An arginine stood on one of the target's helices, offering a positive charge in a site that also held aromatic rings and polar side chains. That target was an HTH araC/xylS-type domain-containing protein from Blastocatellia bacterium AA13, possibly just one domain of it, and the binder was a nanobody. Nothing here was made or tested in a laboratory; the structures and binding effects were all computed.

The target sequence: MDHRIQRAVQFIEANYSKNISLHDLTKCANLSESHFLYLFKLEMKLSPAKYLKRSRIQKAAELLRSNEPVSIKEAMMSVGITDKSNFTRSFKAVFGVSPREYRAGIKEDQ

The starting nanobody, numbered straight along its chain: QVQLVESGGGLVQVGGSLRLSCVVSGSIFSLNILGWYRQAPGKRREMVADISSSGSPGYAGSVKGRFTISRDNAKKTSYLQMNNVKPEDTGVYYCRLLGGGEYWGQGTQVTVSS

Backbone model:
Amino acid sequence: MDHRIQRAVQFIEANYSKNISLHDLTKCANLSESHFLYLFKLEMKLSPAKYLKRSRIQKAAELLRSNEPVSIKEAMMSVGITDKSNFTRSFKAVFGVSPREYRAGIKEDQ
Amino acid sequence: QVQLVESGGGLVQVGGSLRLSCVVSGSIFSLNILGWYRQAPGKRREMVADISSSGSPGYAGSVKGRFTISRDNAKKTSYLQMNNVKPEDTGVYYCRLLGGGEYWGQGTQVTVSS
């Protein structure tokens, strides 16, 4: 993977809970906007926006399985997603179950 | 490229045990989730278990207490230990990696015979 795209991906992985602008990513990659969008999609097969959304969903899933489990709302908000309907739909698209089902099925020790 | 290869499927008697393995090759990012999904004949693919990069496992209710997921980060391998298998466990088992992308194995058949 191109090291400039790797830097942008690492920036997303470190900052997914915050607002990330295209400028933040192009500055990190040291590329023009058009070259960054082209190269990012070539390397990652997803737009930066779709990659960010998937990263947020993955991180929310990890929070739902933490030692101190958070509520669905807390997990959603912690990863920077504020729309519950969008969160639920996106989560189901990734995991095949709702956030509530995921937490219940993953976190049973009794 | 990232590739996932499942192994360990086959025929197993009701009440028996089987261990599935999934070896990941390629460059992957630090935080990832390894999972096992299955598709029974005539049914949709369903989550069986997954495990975070830190080793926190989770299970579908239908397999909890009978199946154990684990991972070896040094070998880039996930394991699904299937104990006390039932006829409803029959299906194709798929390994999944989520992290830096989404990746699936080609699947391994598990058939539970009476």
């Amino acid at each position: 993977m191109d090291h400039r795209i790797q830097r942008a991906v690492q920036f997303i992985e470190a900052n997914y809970s915050k607002n990330i602008s295209l400028h933040d990513l192009t500055k990190c990659a040291n590329l023009s906007e058009s070259h960054f969008l082209y190269l990012f999609k070539l390397e990652m097969k997803l737009s930066p926006a779709k990659y960010l959304k998937r990263s947020r969903i993955q991180k929310a899933a990890e929070l739902l399985r933490s030692n101190e489990p958070v509520s669905i709302k807390e997990a959603m908000m912690s990863v920077g997603i504020t729309d519950k309907s969008n969160f639920t739909r996106s989560f189901k698209a990734v995991f095949g179950v709702s956030p509530r089902e995921y937490r219940a099925g993953i976190k049973e020790d009794q | 490229q990232v590739q996932l290869v499942e192994s360990g499927g086959g025929l197993v008697q009701v009440g028996g045990s089987l261990r599935l393995s999934c070896v990941v090759s390629g460059s992957i990012f630090s935080l990832n989730i390894l999972g096992w999904y299955r598709q029974a004949p005539g049914k949709r693919r369903e989550m069986v278990a997954d495990i975070s990069s830190s080793g926190s496992p989770g299970y579908a209710g239908s397999v909890k207490g009978r199946f154990t997921i684990s991972r070896d980060n040094a070998k880039k391998t996930s394991y699904l230990q299937m104990n006390n298998v039932k006829p409803e466990d029959t299906g194709v088992y798929y390994c999944r990696l989520l992290g830096g992308g989404e990746y699936w194995g080609q699947g391994t058949q598990v058939t539970v015979s009476s």

Our arginine was the target's R65, and it formed a salt bridge with the binder's D50 in CDR2. From CDR1, F29 lay against target M1 and V9, and I33 against Q58, E62 and F95. Framework residue M47 met target Y102 and I106. From CDR3, R96 hydrogen-bonded to the backbone of target V94, and L98 rested on R54, Q58 and F95.

We began with L31H/D50Q/L98Y/G99H. The backbones of binder L31 and L98 had hydrogen-bonded to target Q58, which G99 only grazed, while D50 and L98 made the contacts we just met. These mutations left the predicted hold on the target far looser, and the starting design stayed. No reliable pose emerged. Losing the salt bridge or crowding Q58 could have been responsible, but the mutations could not be judged separately.

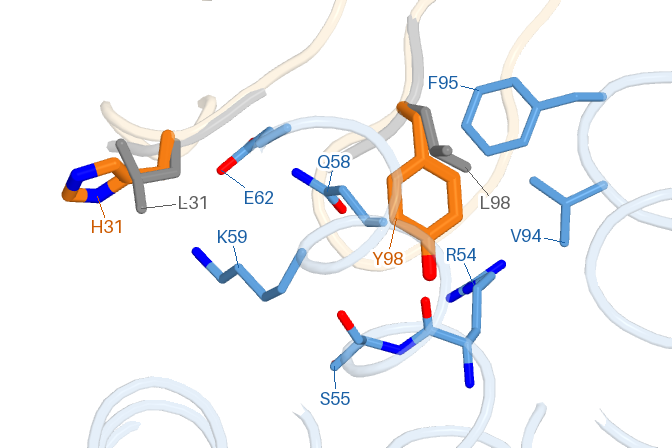
L98Y and L31H, overlaid on the earlier pose near target Q58 and F95, with old side chains gray, new ones orange and target residues blue. Throughout, dashed lines are the polar contacts of just the one model drawn; only those that persist from model to model count as bonds in the text.

Next came D50V alone. Besides pairing with target R65, the aspartate had hydrogen-bonded to target Y102 and lain against it. After D50V, the binder was predicted to bind far more loosely, and the mutation was dropped. The model could not place it with confidence. Valine has neither a charge nor a hydrogen-bonding side chain, so presumably both polar links went at once.

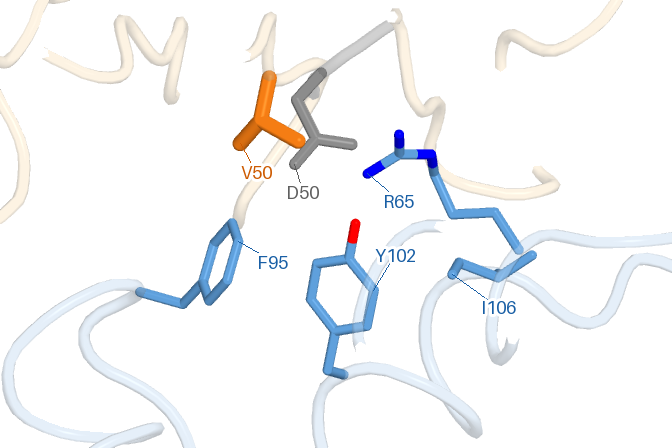
D50V with target R65, F95, Y102 and I106.

S52E changed a CDR2 serine that had no steady contact with the target. The complex was predicted to form far less readily, so serine stayed. With no trustworthy pose we could only infer a cause: a longer, negative side chain may have been crowded here, or repelled by the target's nearby E62.

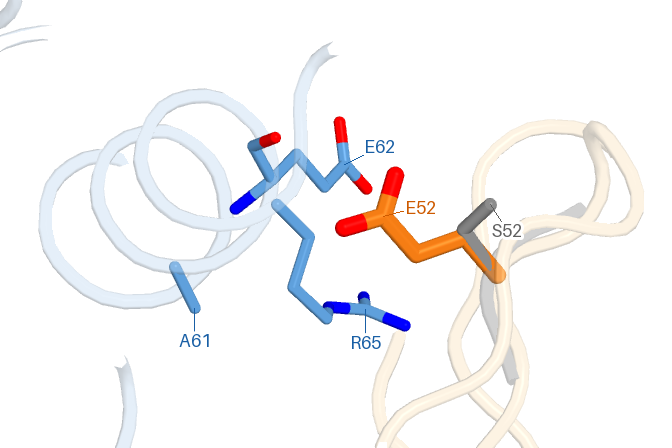
S52E, overlaid on the earlier pose, with target A61, E62 and R65.

L31S shortened the CDR1 residue whose backbone had bonded to target Q58. With it introduced, predicted binding improved, and this became the best design so far. The serine itself only brushed target Q58, K59 and E62, but elsewhere binder I33 gained contact with A61, S52 with R65, and S56 a hydrogen bond to N67. A small polar residue probably suited this polar patch and let the loops settle closer.

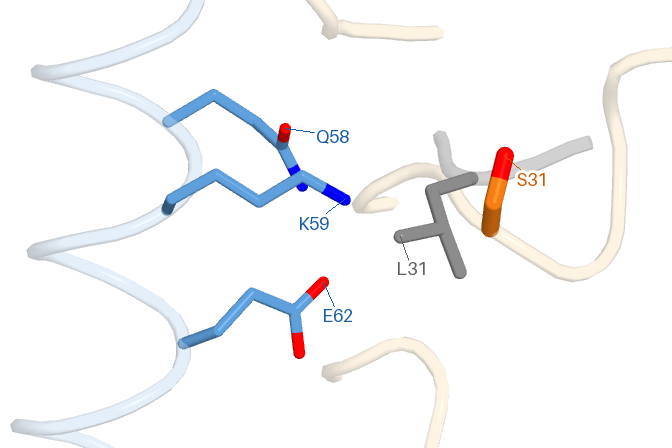
L31S with target Q58, K59 and E62.

On that background came S56R, in CDR2. The serine had touched target R65 and hydrogen-bonded to its backbone and to N67. Given this mutation, the binder was expected to bind about the same, and it was not adopted. Arginine kept both bonds and spread across target S66 and N67, but the extra contact apparently bought little.

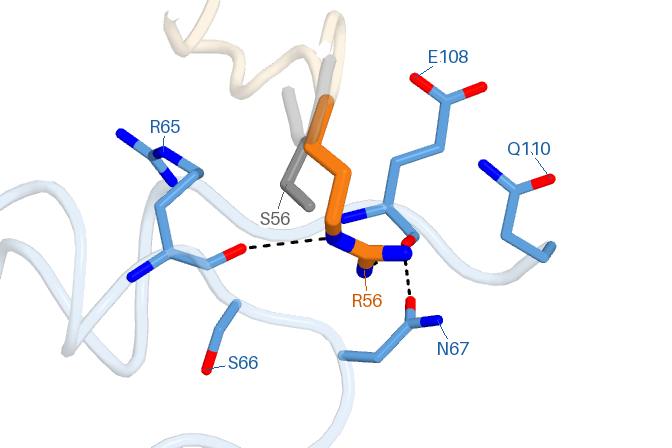
S56R with target R65, S66 and N67.

The following mutant was I33L/S53E/S54G/S56R. Binder I33 had touched target Q58, A61, E62 and F95; S53 had hydrogen-bonded to E62, which S54 grazed; and S56 had bonded to R65 and N67. The set left the modelled hold far tighter, and all four mutations entered the best design so far.

L33 now rested on target E62 and F95, and E53 had no steady partner. The backbone of G54 bonded to target N67, while R56 bonded to the backbones of R65 and N67. Binder S31 gained hydrogen bonds to target K59 and E62, and M47 gained contact with Y102, though S52 left R65. Glycine's flexibility may have helped CDR2 fit the target loop, but no single mutation could take the credit, and S56R alone had changed little.

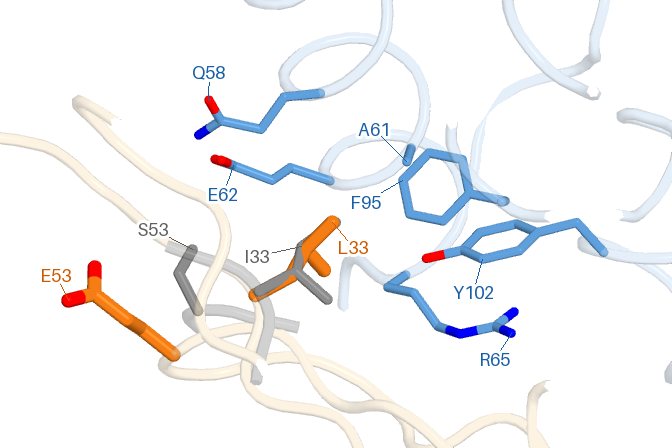
I33L and S53E with target Q58, E62, R65 and F95.

G55F put a ring on a CDR2 glycine that had lightly touched target R65, S66 and N67. Afterward the binder was predicted to bind far more loosely, and glycine was retained. No dependable pose came back. The ring may have lacked room, or the turn may have needed a backbone shape that glycine adopts easily.

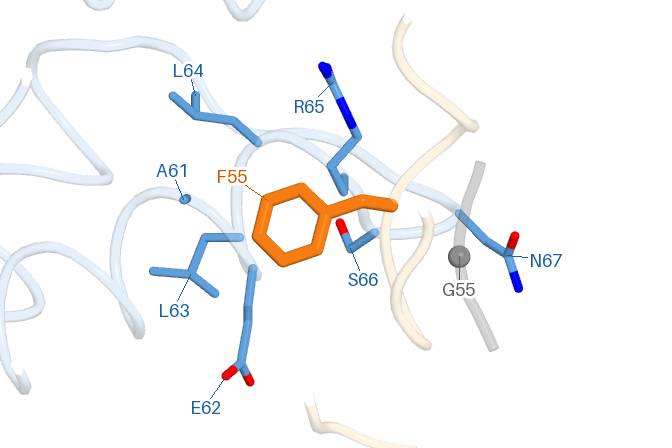
G55F, overlaid on the earlier pose, with target R65, S66 and N67.

L33Y replaced the CDR1 leucine that lay against target E62 and F95. The computed complex formed far less readily, so leucine remained. The mutant had no convincing pose. Since both isoleucine and leucine had fitted here, the likely trouble was tyrosine's larger, rigid ring.

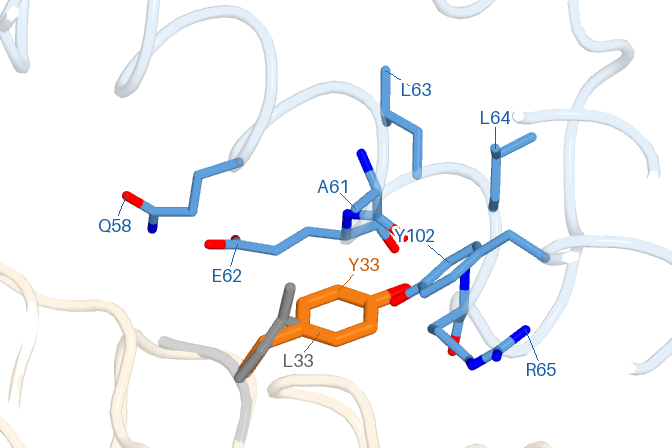
L33Y, overlaid on the earlier pose, with target A61, E62 and R65.

D50F took us back to the aspartate linking target R65 and Y102. With phenylalanine introduced, predicted binding weakened greatly, and the mutant was set aside without a reliable pose. A ring can in principle stack on arginine or tyrosine, but like valine it apparently could not replace the charge and hydrogen bond.

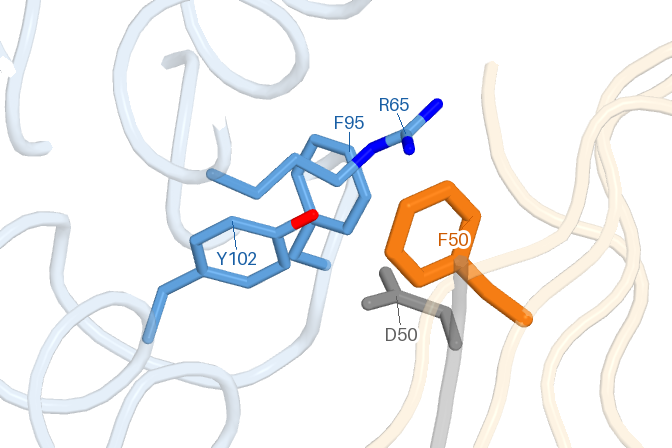
D50F with target R65, F95 and Y102.

Then came F29L/S31R/G58D/G101Q. Binder F29 had rested on target V9, and S31 had bonded to Q58, K59 and E62. G58 had skimmed target R65, and G101 had skimmed Y51 and R54. Given these mutations, the binder was expected to bind far worse, and none was kept. Its placement was uncertain. A long, positive arginine beside target K59 was one suspect among the four.

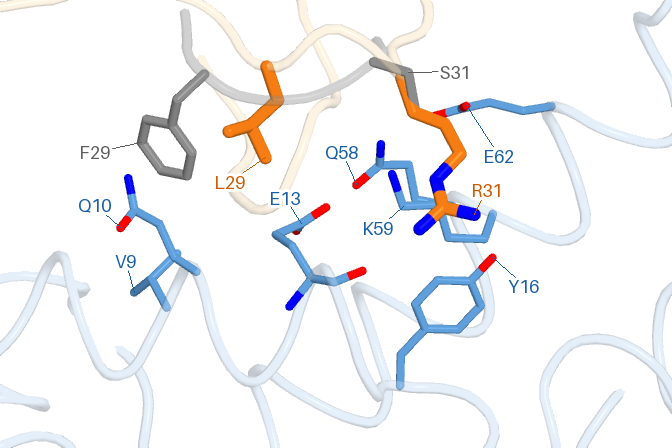
S31R and F29L, overlaid on the earlier pose, with target V9, Q58, K59 and E62.

G99S added a small side chain to a CDR3 glycine that just reached target Q58. It left the predicted hold about as it was, so the best design so far stood. The serine brushed target Y51, R54, S55 and Q58. Binder S31 traded its bonds to Q58 and E62 for bonds to E13, F29 picked up M1, and G54 lost N67. Gains and losses seemed to cancel.

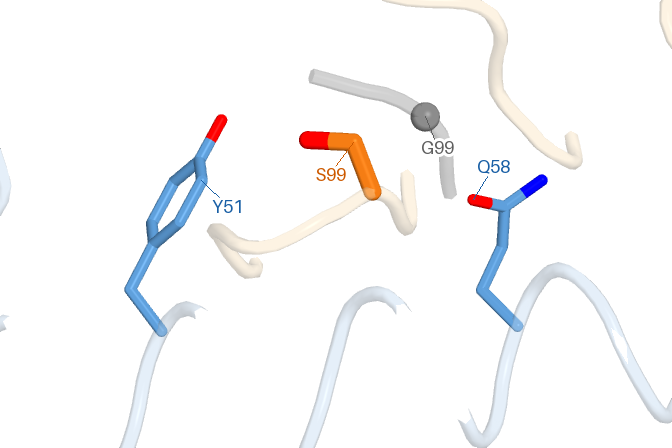
G99S with target Y51 and Q58.

E102D shortened a glutamate in the binder's CDR3 that had formed a salt bridge with target R54. After this mutation the binder was predicted to bind tighter, and it became the best design so far. Yet the aspartate hardly reached R54, binder R56 lost its bond to the backbone of N67, and L98 lost its backbone bond to Q58. The contacts did not explain the gain.

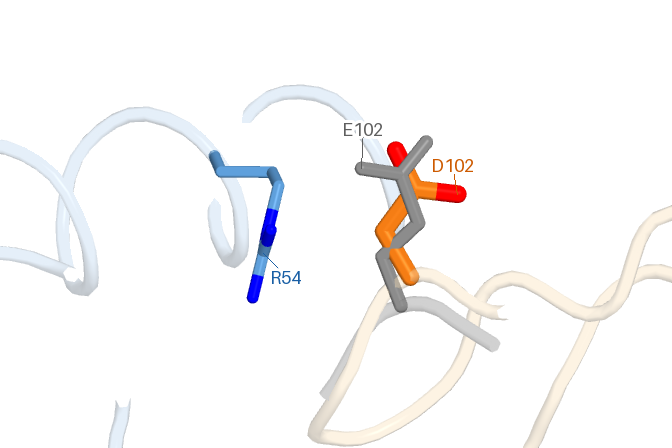
E102D with target R54.

S30L/L33N/G101S/D102N changed both CDR1 and CDR3. Binder S30 had grazed target E13, Q58 and K59, L33 had lain on E62 and F95, and G101 and D102 had grazed R54. The complex was predicted to form far less readily, and we kept the previous design. No pose could be trusted. Polar asparagine may have been a poor partner for target F95, though that mutation was never isolated.

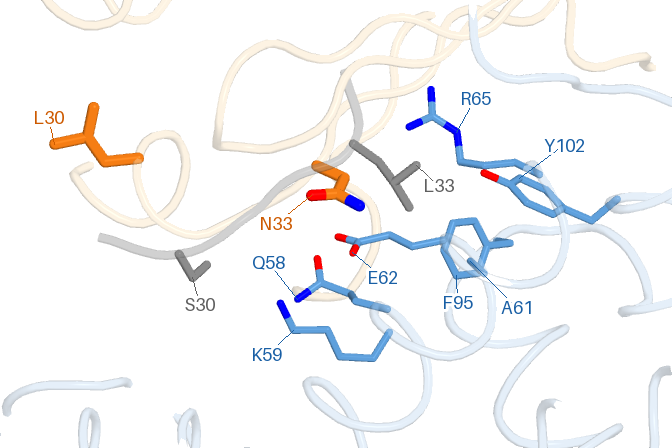
L33N and S30L with target Q58, K59, E62 and F95.

In F29T/L33A/R56F/G101R, the binder's F29 had touched target V9, L33 had touched E62 and F95, R56 had stretched over R65, S66, N67 and I106, and G101 had brushed R54. With these introduced, computed binding weakened sharply, and the set was discarded. The model found no secure arrangement. Shrinking two hydrophobic side chains could have cost packing, and the new arginine may have repelled target R54.

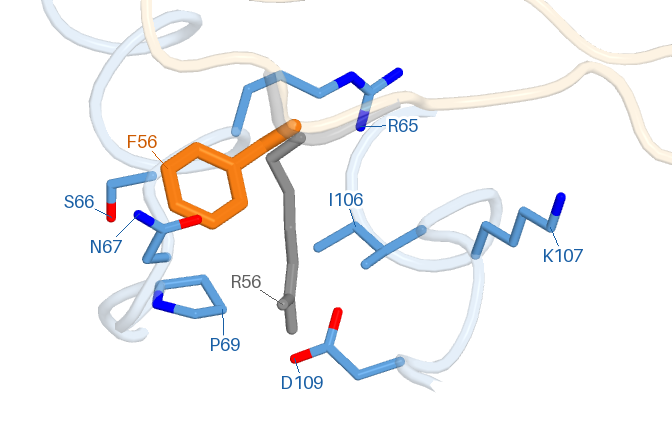
R56F, overlaid on the earlier pose, with target R65, S66, N67 and I106.

D50F then returned, this time in the design carrying E102D, where D50 still joined target R65 and Y102. Given the phenylalanine, the binder was predicted to bind far worse, and aspartate stayed. Again there was no credible pose, suggesting that the need for those polar links had persisted.

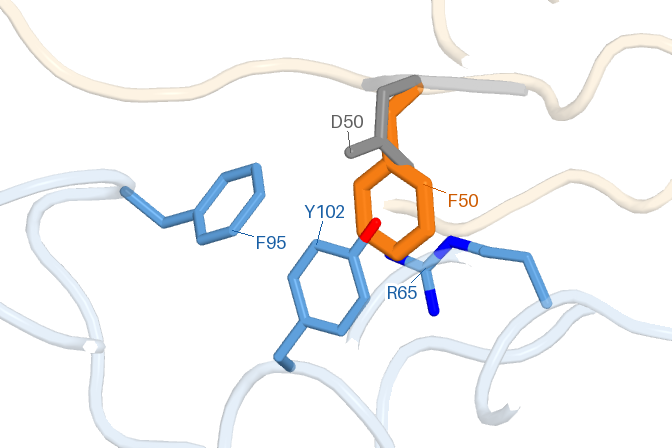
D50F, overlaid on the earlier pose, with target R65, F95 and Y102.

S31D/P57I/R96S/G99R touched all three binding loops. Binder S31 had bonded to target Q58, K59 and E62, P57 backbone to backbone with K107, and R96 to the backbone of V94, while G99 had grazed Q58. The mutations left the predicted hold far looser and were not carried forward. Lacking a firm pose, we could only guess: aspartate may have repelled target E62, or serine fallen short of V94.

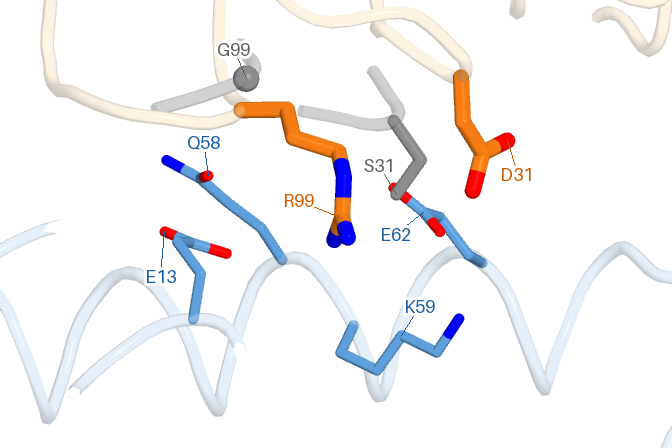
S31D and G99R with target E13, Q58, K59 and E62.

N32S trimmed a CDR1 asparagine that made only glancing contact with target Q58 and E62. After it, the binder was predicted to bind more loosely, so asparagine was kept. Serine made the same light contacts. Binder L33 lost its contact with target E62, although S52 gained one and L98 regained its backbone bond to Q58. The asparagine may have helped position its neighbor.

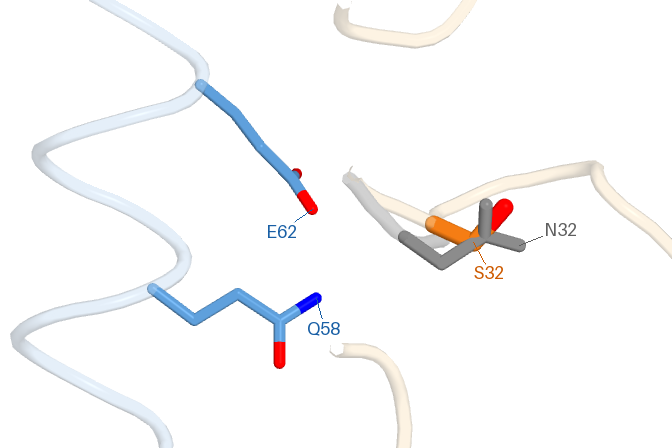
N32S with target Q58 and E62.

The best design overall therefore carried L31S/I33L/S53E/S54G/S56R/E102D. It was predicted to bind far better than the start, with a confidently modelled interface.

Its sequence: QVQLVESGGGLVQVGGSLRLSCVVSGSIFSSNLLGWYRQAPGKRREMVADISEGGRPGYAGSVKGRFTISRDNAKKTSYLQMNNVKPEDTGVYYCRLLGGGDYWGQGTQVTVSS

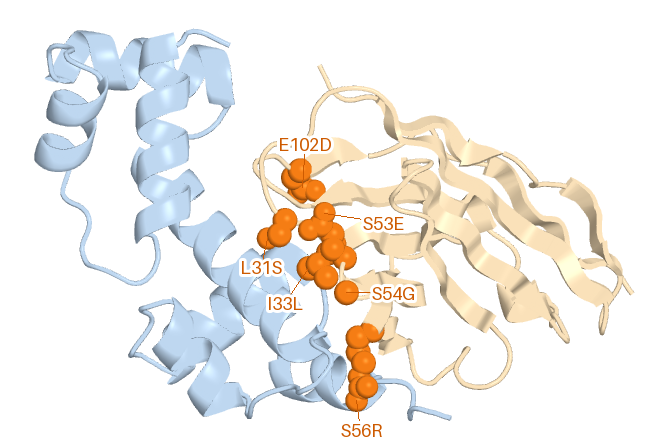
The whole final complex, with the target pale blue, the binder pale orange and side chains that differ from the start as orange spheres.

So what did this target want? Most clearly, the predictions favored aspartate at binder position 50, facing target R65 and Y102. They favored a small polar serine at 31 for target Q58, K59 and E62, and a medium aliphatic side chain at 33, which with binder L98 covered F95. Binder F29 on target V9, M47 on Y102 and R96 at V94 stayed throughout, though none was tested alone. In CDR2, the favored design had glycines at 54 and 55 and laid R56 along target R65 to N67, while the backbones of P57 and Y59 paired with target K107 and G105. In CDR3, the backbone of G100 bonded to target Y51, and aspartate was preferred to glutamate at 102.

The predictions argued against hydrophobic replacements at binder position 50, aromatic rings at 33 or 55, glutamate at 52 and, less strongly, serine at 32. They also urged care in judging a residue by its contacts alone, since residues that scarcely touched the target could matter, and a design could give up a salt bridge and still be predicted to bind better.